# Editing a minibinder against an anti-sigma factor antagonist

The target is an anti-sigma factor antagonist from Pseudonocardiaceae.

Target sequence: MKVRTDDRPDAVVLGVDGEIDGLTAPRLRAAIDAAYEQLDGRPLVVDLTDVTFLGSPGLQVLLDSAREAVHHRGFETLRIVVDHTRPVVRPIELTGLDAVLTLFHSVTDALDG

Starting binder sequence: GLRLTDEQRRILESGEEGENYVFELPDDRVAIVWITPNAPYYHALLYDRKTGEVRTEDIPRPPQ

Predicted starting complex, target first:
Amino acid sequence: MKVRTDDRPDAVVLGVDGEIDGLTAPRLRAAIDAAYEQLDGRPLVVDLTDVTFLGSPGLQVLLDSAREAVHHRGFETLRIVVDHTRPVVRPIELTGLDAVLTLFHSVTDALDG
Amino acid sequence: GLRLTDEQRRILESGEEGENYVFELPDDRVAIVWITPNAPYYHALLYDRKTGEVRTEDIPRPPQ
Repeated sequence: MKVRTDDRPDAVVLGVDGEIDGLTAPRLRAAIDAAYEQLDGRPLVVDLTDVTFLGSPGLQVLLDSAREAVHHRGFETLRIVVDHTRPVVRPIELTGLDAVLTLFHSVTDALDG
Repeated sequence: GLRLTDEQRRILESGEEGENYVFELPDDRVAIVWITPNAPYYHALLYDRKTGEVRTEDIPRPPQ
């Protein structure tokens, strides 16, 4: 798993590549925590477009981070970009977790919201 | 706690390590279970569609 940080004038964008599972989820959590320390009033976007597998430990990180942003830091929840044509999004949609995560189809859409 | 049916447990016991399995549960709940490689537990994420609550727990697995 690889995380790239794009520090833009209008957002911090974390690009995630590969598999998010119990072995890699702690590294994703660390990247999200680090990004929150540098937001400076900008939204945080987590781009999962290149993610090939999202296990329940990875979902836990996304859900925990989304709640912590709202309840602890007073931020907007993190914005999550998925490619809805990829299999990785299927567990989120089938379970209804898209009702508790803020999903977009592209980084452009996430920044317009 | 989370209680799986005997069939759901059999699916996990024959399942592939490192994979997700999704189970519908009573009372409009759902579990996403990850078969943790080389560990005595599965990782479970539980979502209650009626309340919107999400929680996690480790489910003990039998020895191989």

Every structure and binding outcome described here is predicted by computation, not measured.

## Step 1: Val30→Ser + Arg49→Asp

Binder Val30, on strand 2, and loop residue Arg49 both rest against target Thr95, and the arginine hydrogen-bonds to the backbone of target Leu94 and Thr95. What happens with serine and aspartate?

Predicted binding is sharply reduced, and the starting design remains the parent sequence. No reliable bound arrangement emerges. Lost packing or lost hydrogen bonds could be responsible, but the edits cannot be separated.

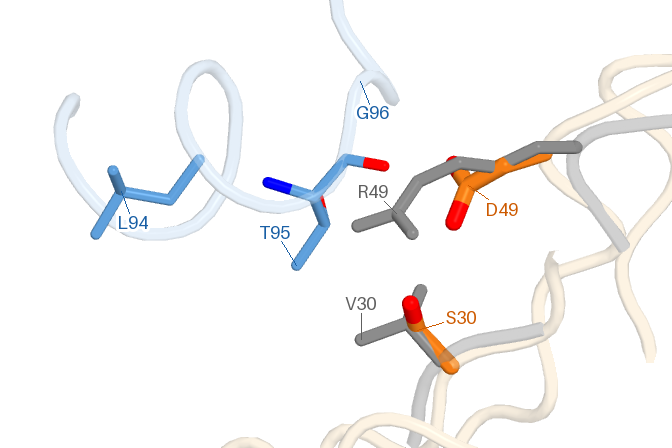
Val30→Ser + Arg49→Asp near target Leu94, Thr95 and Gly96, with old side chains gray, new ones orange and target residues blue. Each close-up shows one of several predicted models, with close polar atoms joined by dashes; only those that persist from model to model count as bonds in the text.

## Step 2: Asn20→Leu

On binder strand 1, Asn20 touches target Phe53 and Gly55 and hydrogen-bonds to the backbone of target Leu54 and Ser56. How does similarly sized leucine compare?

It underperforms badly in silico, finds no convincing placement and is dropped. Leucine's side chain cannot form hydrogen bonds, so it probably leaves those backbone groups without a partner.

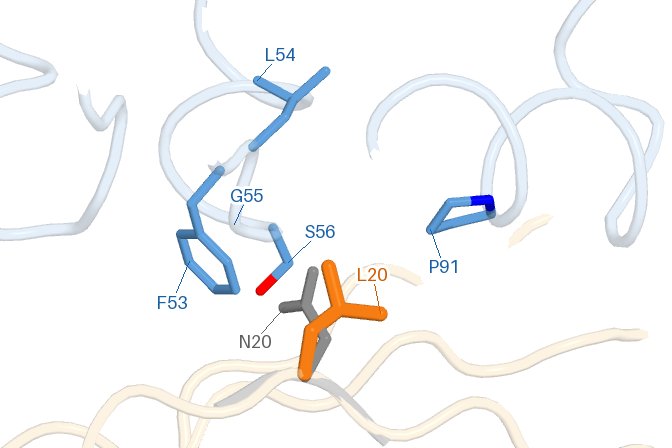
Asn20→Leu beside target Phe53, Leu54, Gly55 and Ser56.

## Step 3: Glu19→Lys

Binder Glu19, also on strand 1, only grazes target Phe53. Does reversing its charge matter?

Predicted binding is essentially unchanged, and the parent sequence stays. Lysine grazes the same ring, suggesting that charge matters little at this peripheral position.

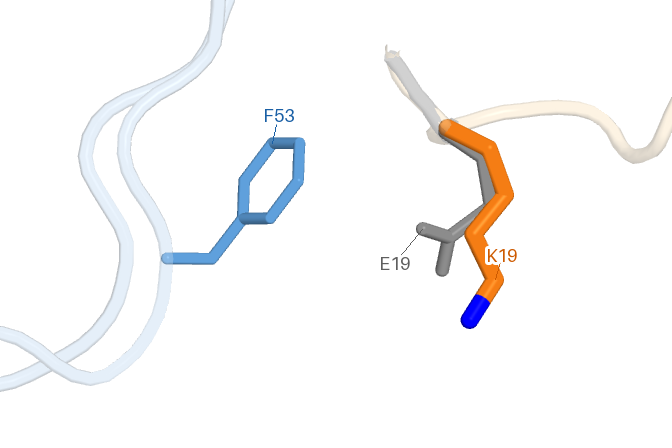
Glu19→Lys near target Phe53.

## Step 4: Trp34→Tyr + Arg49→Leu

Binder Trp34, on strand 2, covers target Asp21, Gly22, Phe53 and Pro57, while binder Arg49 bonds to the backbone of target Leu94 and Thr95. What do a smaller ring and a nonpolar loop residue bring?

They bring a large predicted loss, and neither is kept. The binder has no dependable position on the target. Leucine cannot reproduce arginine's hydrogen bonds and tyrosine covers less surface, so either might contribute.

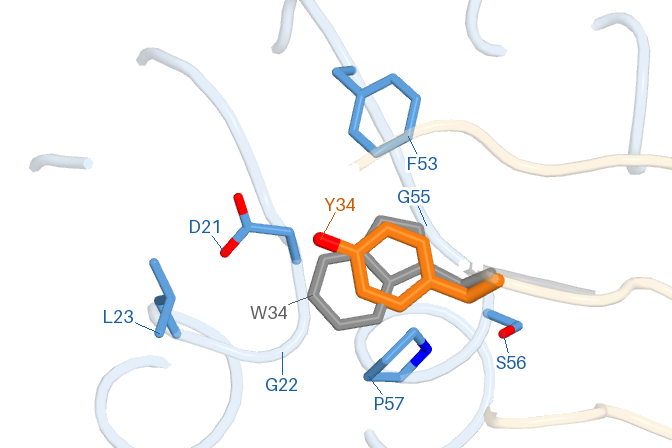
Trp34→Tyr among target Asp21, Gly22, Phe53 and Pro57.

## Step 5: Asn20→Asp + Val22→Ile

Binder Asn20 bonds to the backbone of target Leu54 and Ser56, and its strand 1 neighbor Val22 brushes target Thr95. How does the design respond to an acid and a larger branched residue?

The modelled interaction gets weaker, so both are discarded. Ile22 lies against target Pro91 and Thr95. Asp20 keeps the contact with target Gly55 and the bond to Ser56, but loses Phe53 and Leu54. A likely cause is that aspartate lacks the amide's hydrogen-bond donor, although its effect is not isolated.

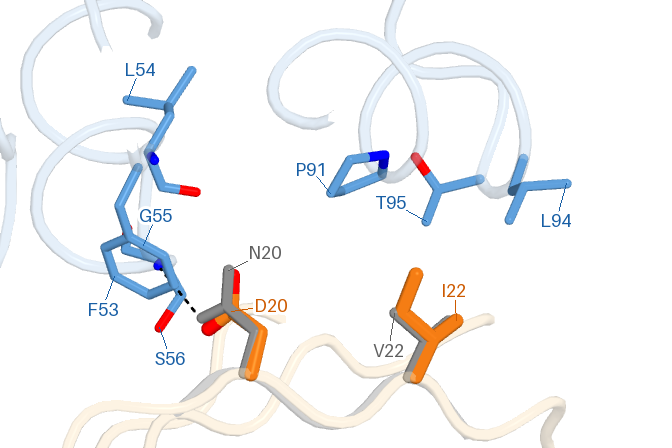
Asn20→Asp + Val22→Ile with target Leu54, Ser56, Pro91 and Thr95.

## Step 6: Ile32→Gln

Ile32, on binder strand 2, sits against target Ser56 and Thr95. Does glutamine suit these polar neighbors?

The edit is predicted to weaken binding greatly, leaving no well-defined complex, and isoleucine stays. Target Leu59, Pro91 and Leu97 are also nearby, so the site is probably more hydrophobic than the direct contacts suggest.

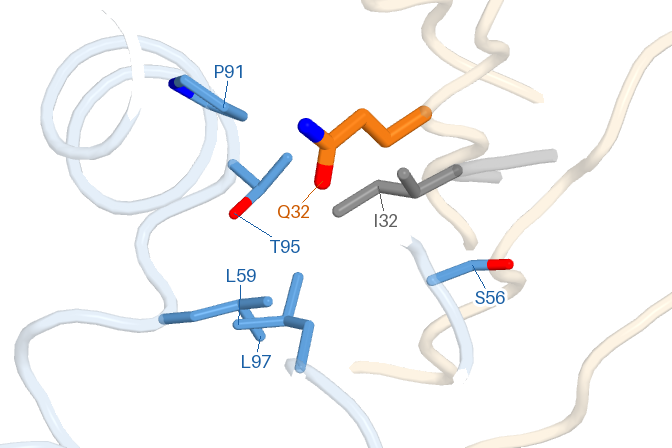
Ile32→Gln amid target Ser56, Leu59, Pro91, Thr95 and Leu97.

## Step 7: Val30→Leu

Binder Val30 leans on target Thr95. What does a slightly longer hydrophobic side chain do?

Predicted binding is greatly reduced, and the edit is set aside. With no trustworthy placement, contacts cannot explain the result. Leucine's shape may fit poorly, or it may support the strand less well than valine.

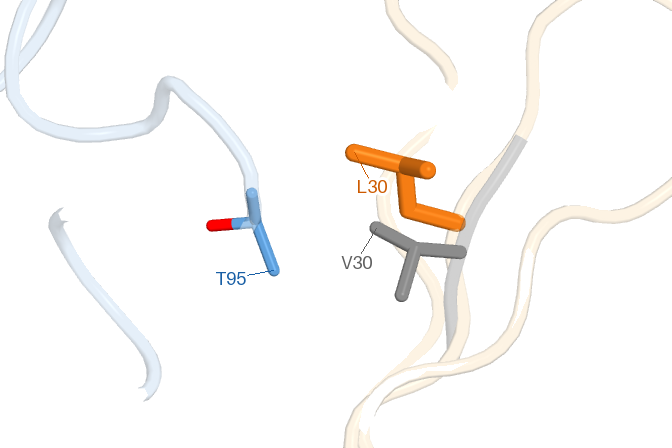
Val30→Leu next to target Thr95.

## Step 8: Val30→Tyr + Trp34→Tyr

Along binder strand 2, Val30 meets target Thr95, and Trp34 meets target Asp21, Gly22, Phe53 and Pro57. What if both become tyrosine?

Predicted binding is improved, and this variant becomes the parent sequence. Tyr30 still meets target Thr95, while Tyr34 keeps only target Phe53 and Pro57. Binder Val22 gains target Pro91 and Leu94, binder Ile32 also reaches Pro91, and binder Arg49 loses its bond to target Thr95.

The sheet may be settling more closely against the target helix carrying Pro91. Trp34→Tyr also appeared in the predicted loss at step 4, and neither tyrosine can be credited alone.

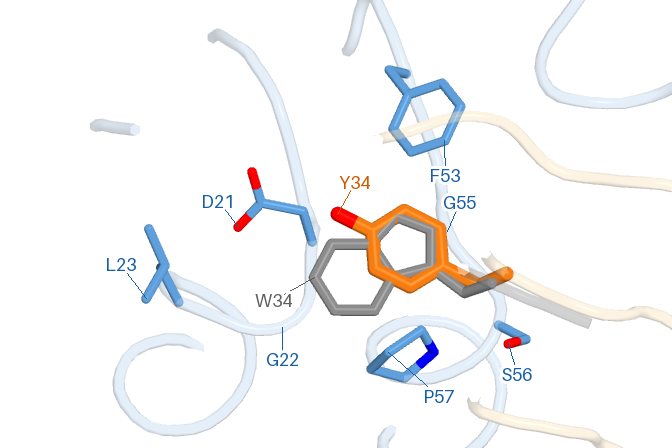
Trp34→Tyr facing target Asp21, Gly22, Phe53 and Pro57.

## Step 9: Leu45→Gln

Leu45, on binder strand 3, nestles against Leu59, Gln60 and Leu63 of a target helix. How does an amide fare here?

The modelled interaction gets much weaker, with no credible docking, so leucine is retained. Glutamine probably pays a price for shedding water beside target leucines whose side chains offer no hydrogen bonds.

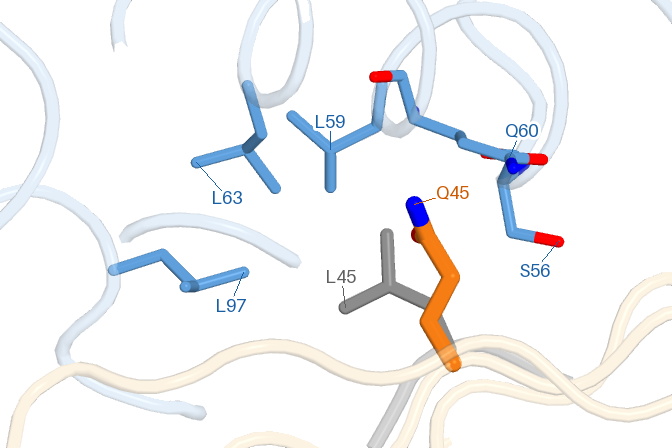
Leu45→Gln beside target Leu59, Gln60 and Leu63.

## Step 10: Asn20→Gln

Binder Asn20 lies over target Phe53 and Gly55, bonding to the backbone of target Leu54 and Ser56. What comes of lengthening it by one carbon?

The result is a predicted gain, and Gln20 joins the parent sequence. Its partners are the same, so the contacts alone do not explain the difference. The extra reach may give the amide better hydrogen-bond geometry.

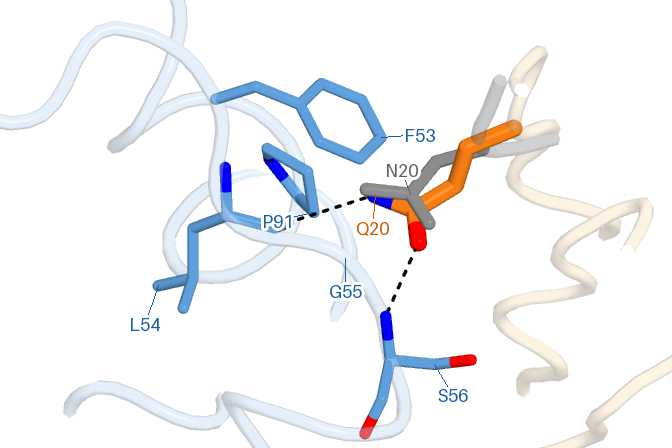
Asn20→Gln with target Phe53, Leu54, Gly55 and Ser56.

## Step 11: Thr5→Leu

Binder Thr5 occupies a loop and has no lasting contact with the target. Does leucine make a difference?

The variant performs about the same in silico and is not adopted. Leu5 reaches target Leu94, as does binder Asp6, which also forms a salt bridge with target Arg90. Binder Val22 loses target Leu94, however, so the changes may offset each other.

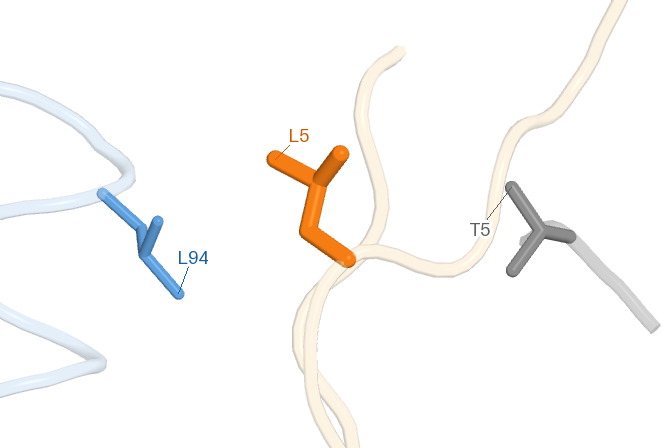
Thr5→Leu near target Leu94.

## Step 12: Ala31→Leu + Tyr47→Ile

Binder Ala31, on strand 2, has no consistent target partner, whereas Tyr47, on strand 3, spans target Thr95, Gly96, Leu97 and Val100. What follows from making both branched and aliphatic?

Predicted binding is about unchanged, and the parent sequence stands. Leu31 stays out of the interface, and Ile47 keeps only target Thr95 and Leu97. Binder Tyr34 gains a hydrogen bond to the backbone of target Gly22, binder Leu45 trades target Gln60 for Ser56, and binder Val22 and Ile32 leave target Pro91. These shifts may roughly cancel.

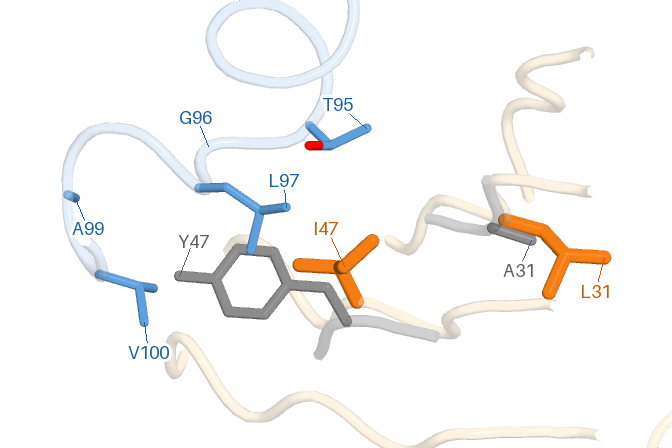
Ala31→Leu + Tyr47→Ile with target Thr95, Gly96, Leu97 and Val100.

## Step 13: Asp6→Tyr + Ala39→Leu

Neither Asp6, in the binder's first helix, nor Ala39, in a binder loop, regularly touches the target. What do bulkier residues do there?

The pair is predicted to weaken binding and is not kept. Tyr6 meets target Arg90, Pro91 and Leu94, and Leu39 skims target Gly22. Binder Gln8 and Arg10 reach target Phe53, with Arg10 also bonding to target Thr52. Meanwhile, binder Gln20 loses target Phe53 and binder Val22 loses target Leu94. New peripheral contacts may be displacing more useful ones.

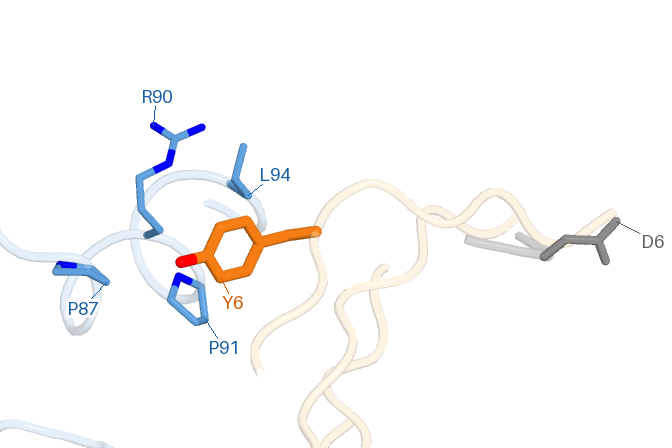
Asp6→Tyr near target Arg90, Pro91 and Leu94.

## Step 14: Tyr47→Ile

Binder Tyr47 stretches across target Thr95, Gly96, Leu97 and Val100. How does isoleucine behave as the sole edit?

The modelled interaction holds roughly steady, and tyrosine remains. Ile47 again touches target Thr95 and Leu97. Binder Arg49 contacts target Thr95 and bonds to the backbone of Leu94, while binder Leu45 exchanges target Leu63 for Ser56. A sizeable hydrophobic side chain seems sufficient, even without a ring.

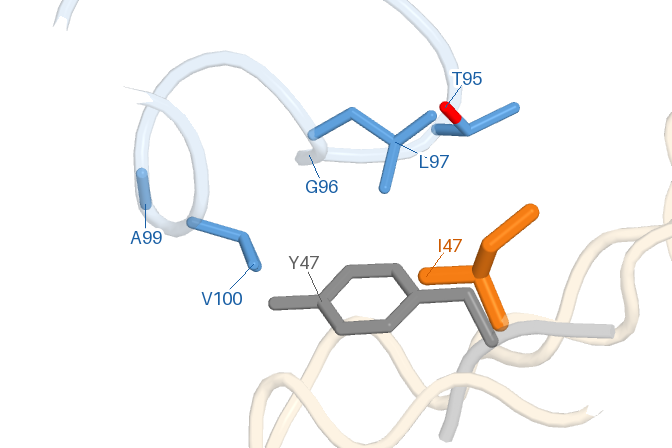
Tyr47→Ile against target Thr95, Gly96, Leu97 and Val100.

## Step 15: Tyr30→His

Binder Tyr30 rests on target Thr95. What is the effect of a smaller, more polar ring?

There is no clear predicted change, so the parent sequence keeps tyrosine. Histidine preserves the contact. A flat ring may suit this spot better than leucine does, although leucine was tried in an earlier background.

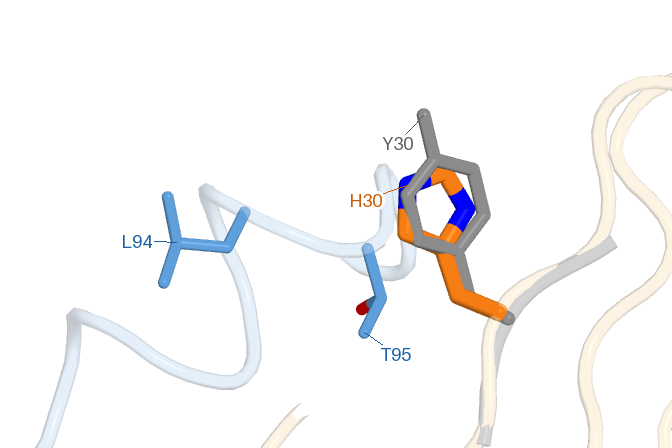
Tyr30→His beside target Leu94 and Thr95.

## Step 16: Thr5→Ser

The binder's loop residue Thr5 makes no sustained target contact. Does removing its methyl group matter?

Predicted binding is effectively unchanged, and the edit is not carried forward. Serine also stays off the target. Together with the leucine result, this suggests a tolerant position.

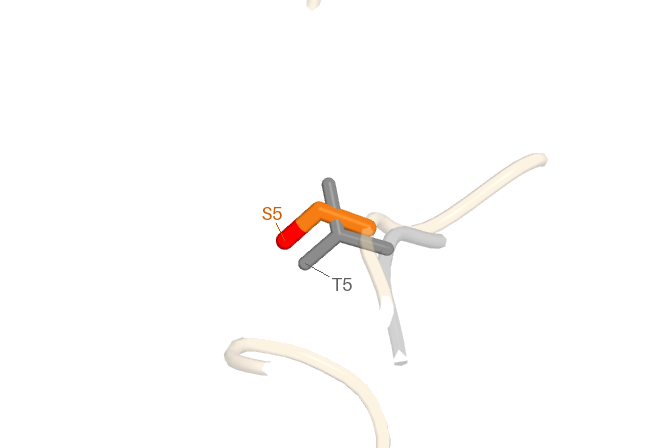
Thr5→Ser, with no target residue close enough to draw.

## Step 17: Gln20→Val

Binder Gln20 contacts target Phe53 and Gly55 and bonds to the backbone of target Leu54 and Ser56. How does valine, a good strand former, compare?

It underperforms the parent sequence by a wide margin in silico and is rejected. No settled binding mode appears. Like leucine, valine lacks an amide, which again points to the hydrogen bonds as important.

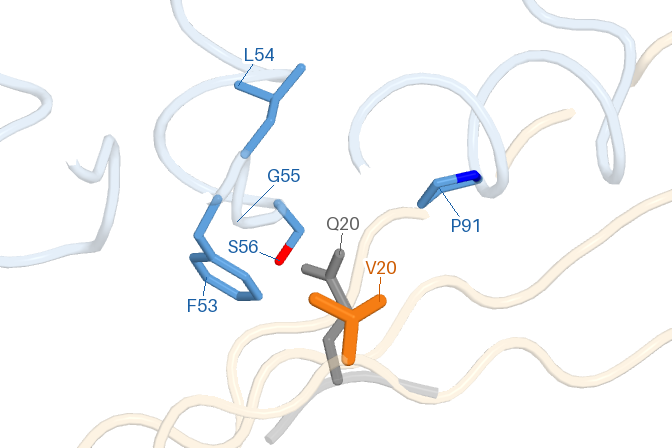
Gln20→Val near target Phe53, Leu54, Gly55 and Ser56.

## Step 18: Gln20→Met + Arg49→Lys

Binder Gln20 bonds to the backbone of target Leu54 and Ser56, while binder Arg49 now only brushes target Thr95. What if the replacements roughly preserve the former's length and keep the latter's charge?

A large predicted loss follows, with no reliably placed complex, and both edits are dropped. The missing amide is the likelier cause, given the other results at position 20, but lysine may contribute.

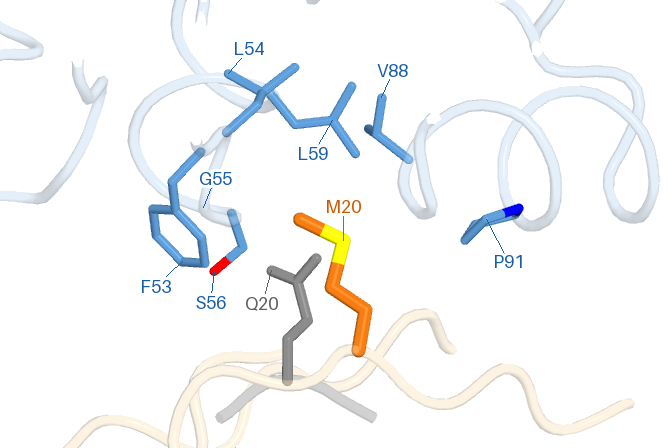
Gln20→Met among target Phe53, Leu54, Gly55 and Ser56.

## Step 19: Gly18→Trp + Tyr47→Val

Gly18, on binder strand 1, just reaches target Phe53, and binder Tyr47 covers target Thr95, Gly96, Leu97 and Val100. What happens when one grows and the other shrinks?

The modelled interaction gets far weaker, and the parent sequence is retained. Trp18 only skims target Asp21, Leu23 and Phe53, while Val47 keeps target Thr95 and Leu97. Binder Arg49 gains packing against target Thr95, and binder Leu45 loses target Leu63. Tyr47→Ile gave similar contacts without a predicted loss, so they do not explain this one. Tryptophan may strain a backbone suited to glycine, or valine may be too small.

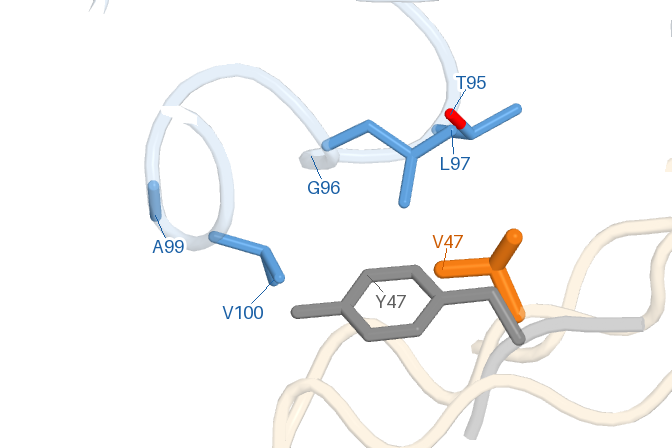
Tyr47→Val with target Thr95, Gly96, Leu97 and Val100.

## The resulting design

The best design carries Asn20→Gln + Val30→Tyr + Trp34→Tyr, and its predicted binding is greatly improved over the start, with a confidently modelled interface.

Final binder sequence: GLRLTDEQRRILESGEEGEQYVFELPDDRYAIVYITPNAPYYHALLYDRKTGEVRTEDIPRPPQ

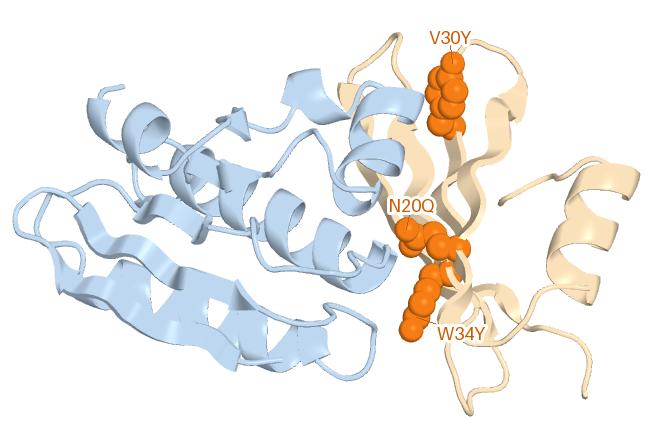
The final complex, with the target pale blue, the binder pale orange and side chains that differ from the start as orange spheres.

## What this target wants from a binder

The predictions favor a binder sheet that combines well-placed hydrogen bonds with hydrophobic packing. At binder position 20 they favor an amide, glutamine over asparagine, facing the backbone of target Leu54 and Ser56. They also favor nonpolar side chains at binder positions 32 and 45, with isoleucine against target Ser56, Pro91 and Thr95, and leucine against target Leu59, Gln60 and Leu63.

Tyrosines at binder positions 30 and 34 are favored as a pair, the first on target Thr95 and the second on target Phe53 and Pro57. Histidine serves about equally at 30. Binder position 47 accepts tyrosine or isoleucine beside target Thr95 and Leu97. Binder His43 hydrogen-bonds to target Ser56 and Gln60, and binder Thr56 to target Gln60, but no edit tests either.

The predictions argue against nonpolar residues at binder position 20, glutamine at 32 or 45, and leucine at 30. Aspartate at 20 is also suspect, though tried only in a pair. Adding contacts from binder positions 5 and 6 brings no predicted gain here, so the modelled preference is to preserve the central amide and the packing around it.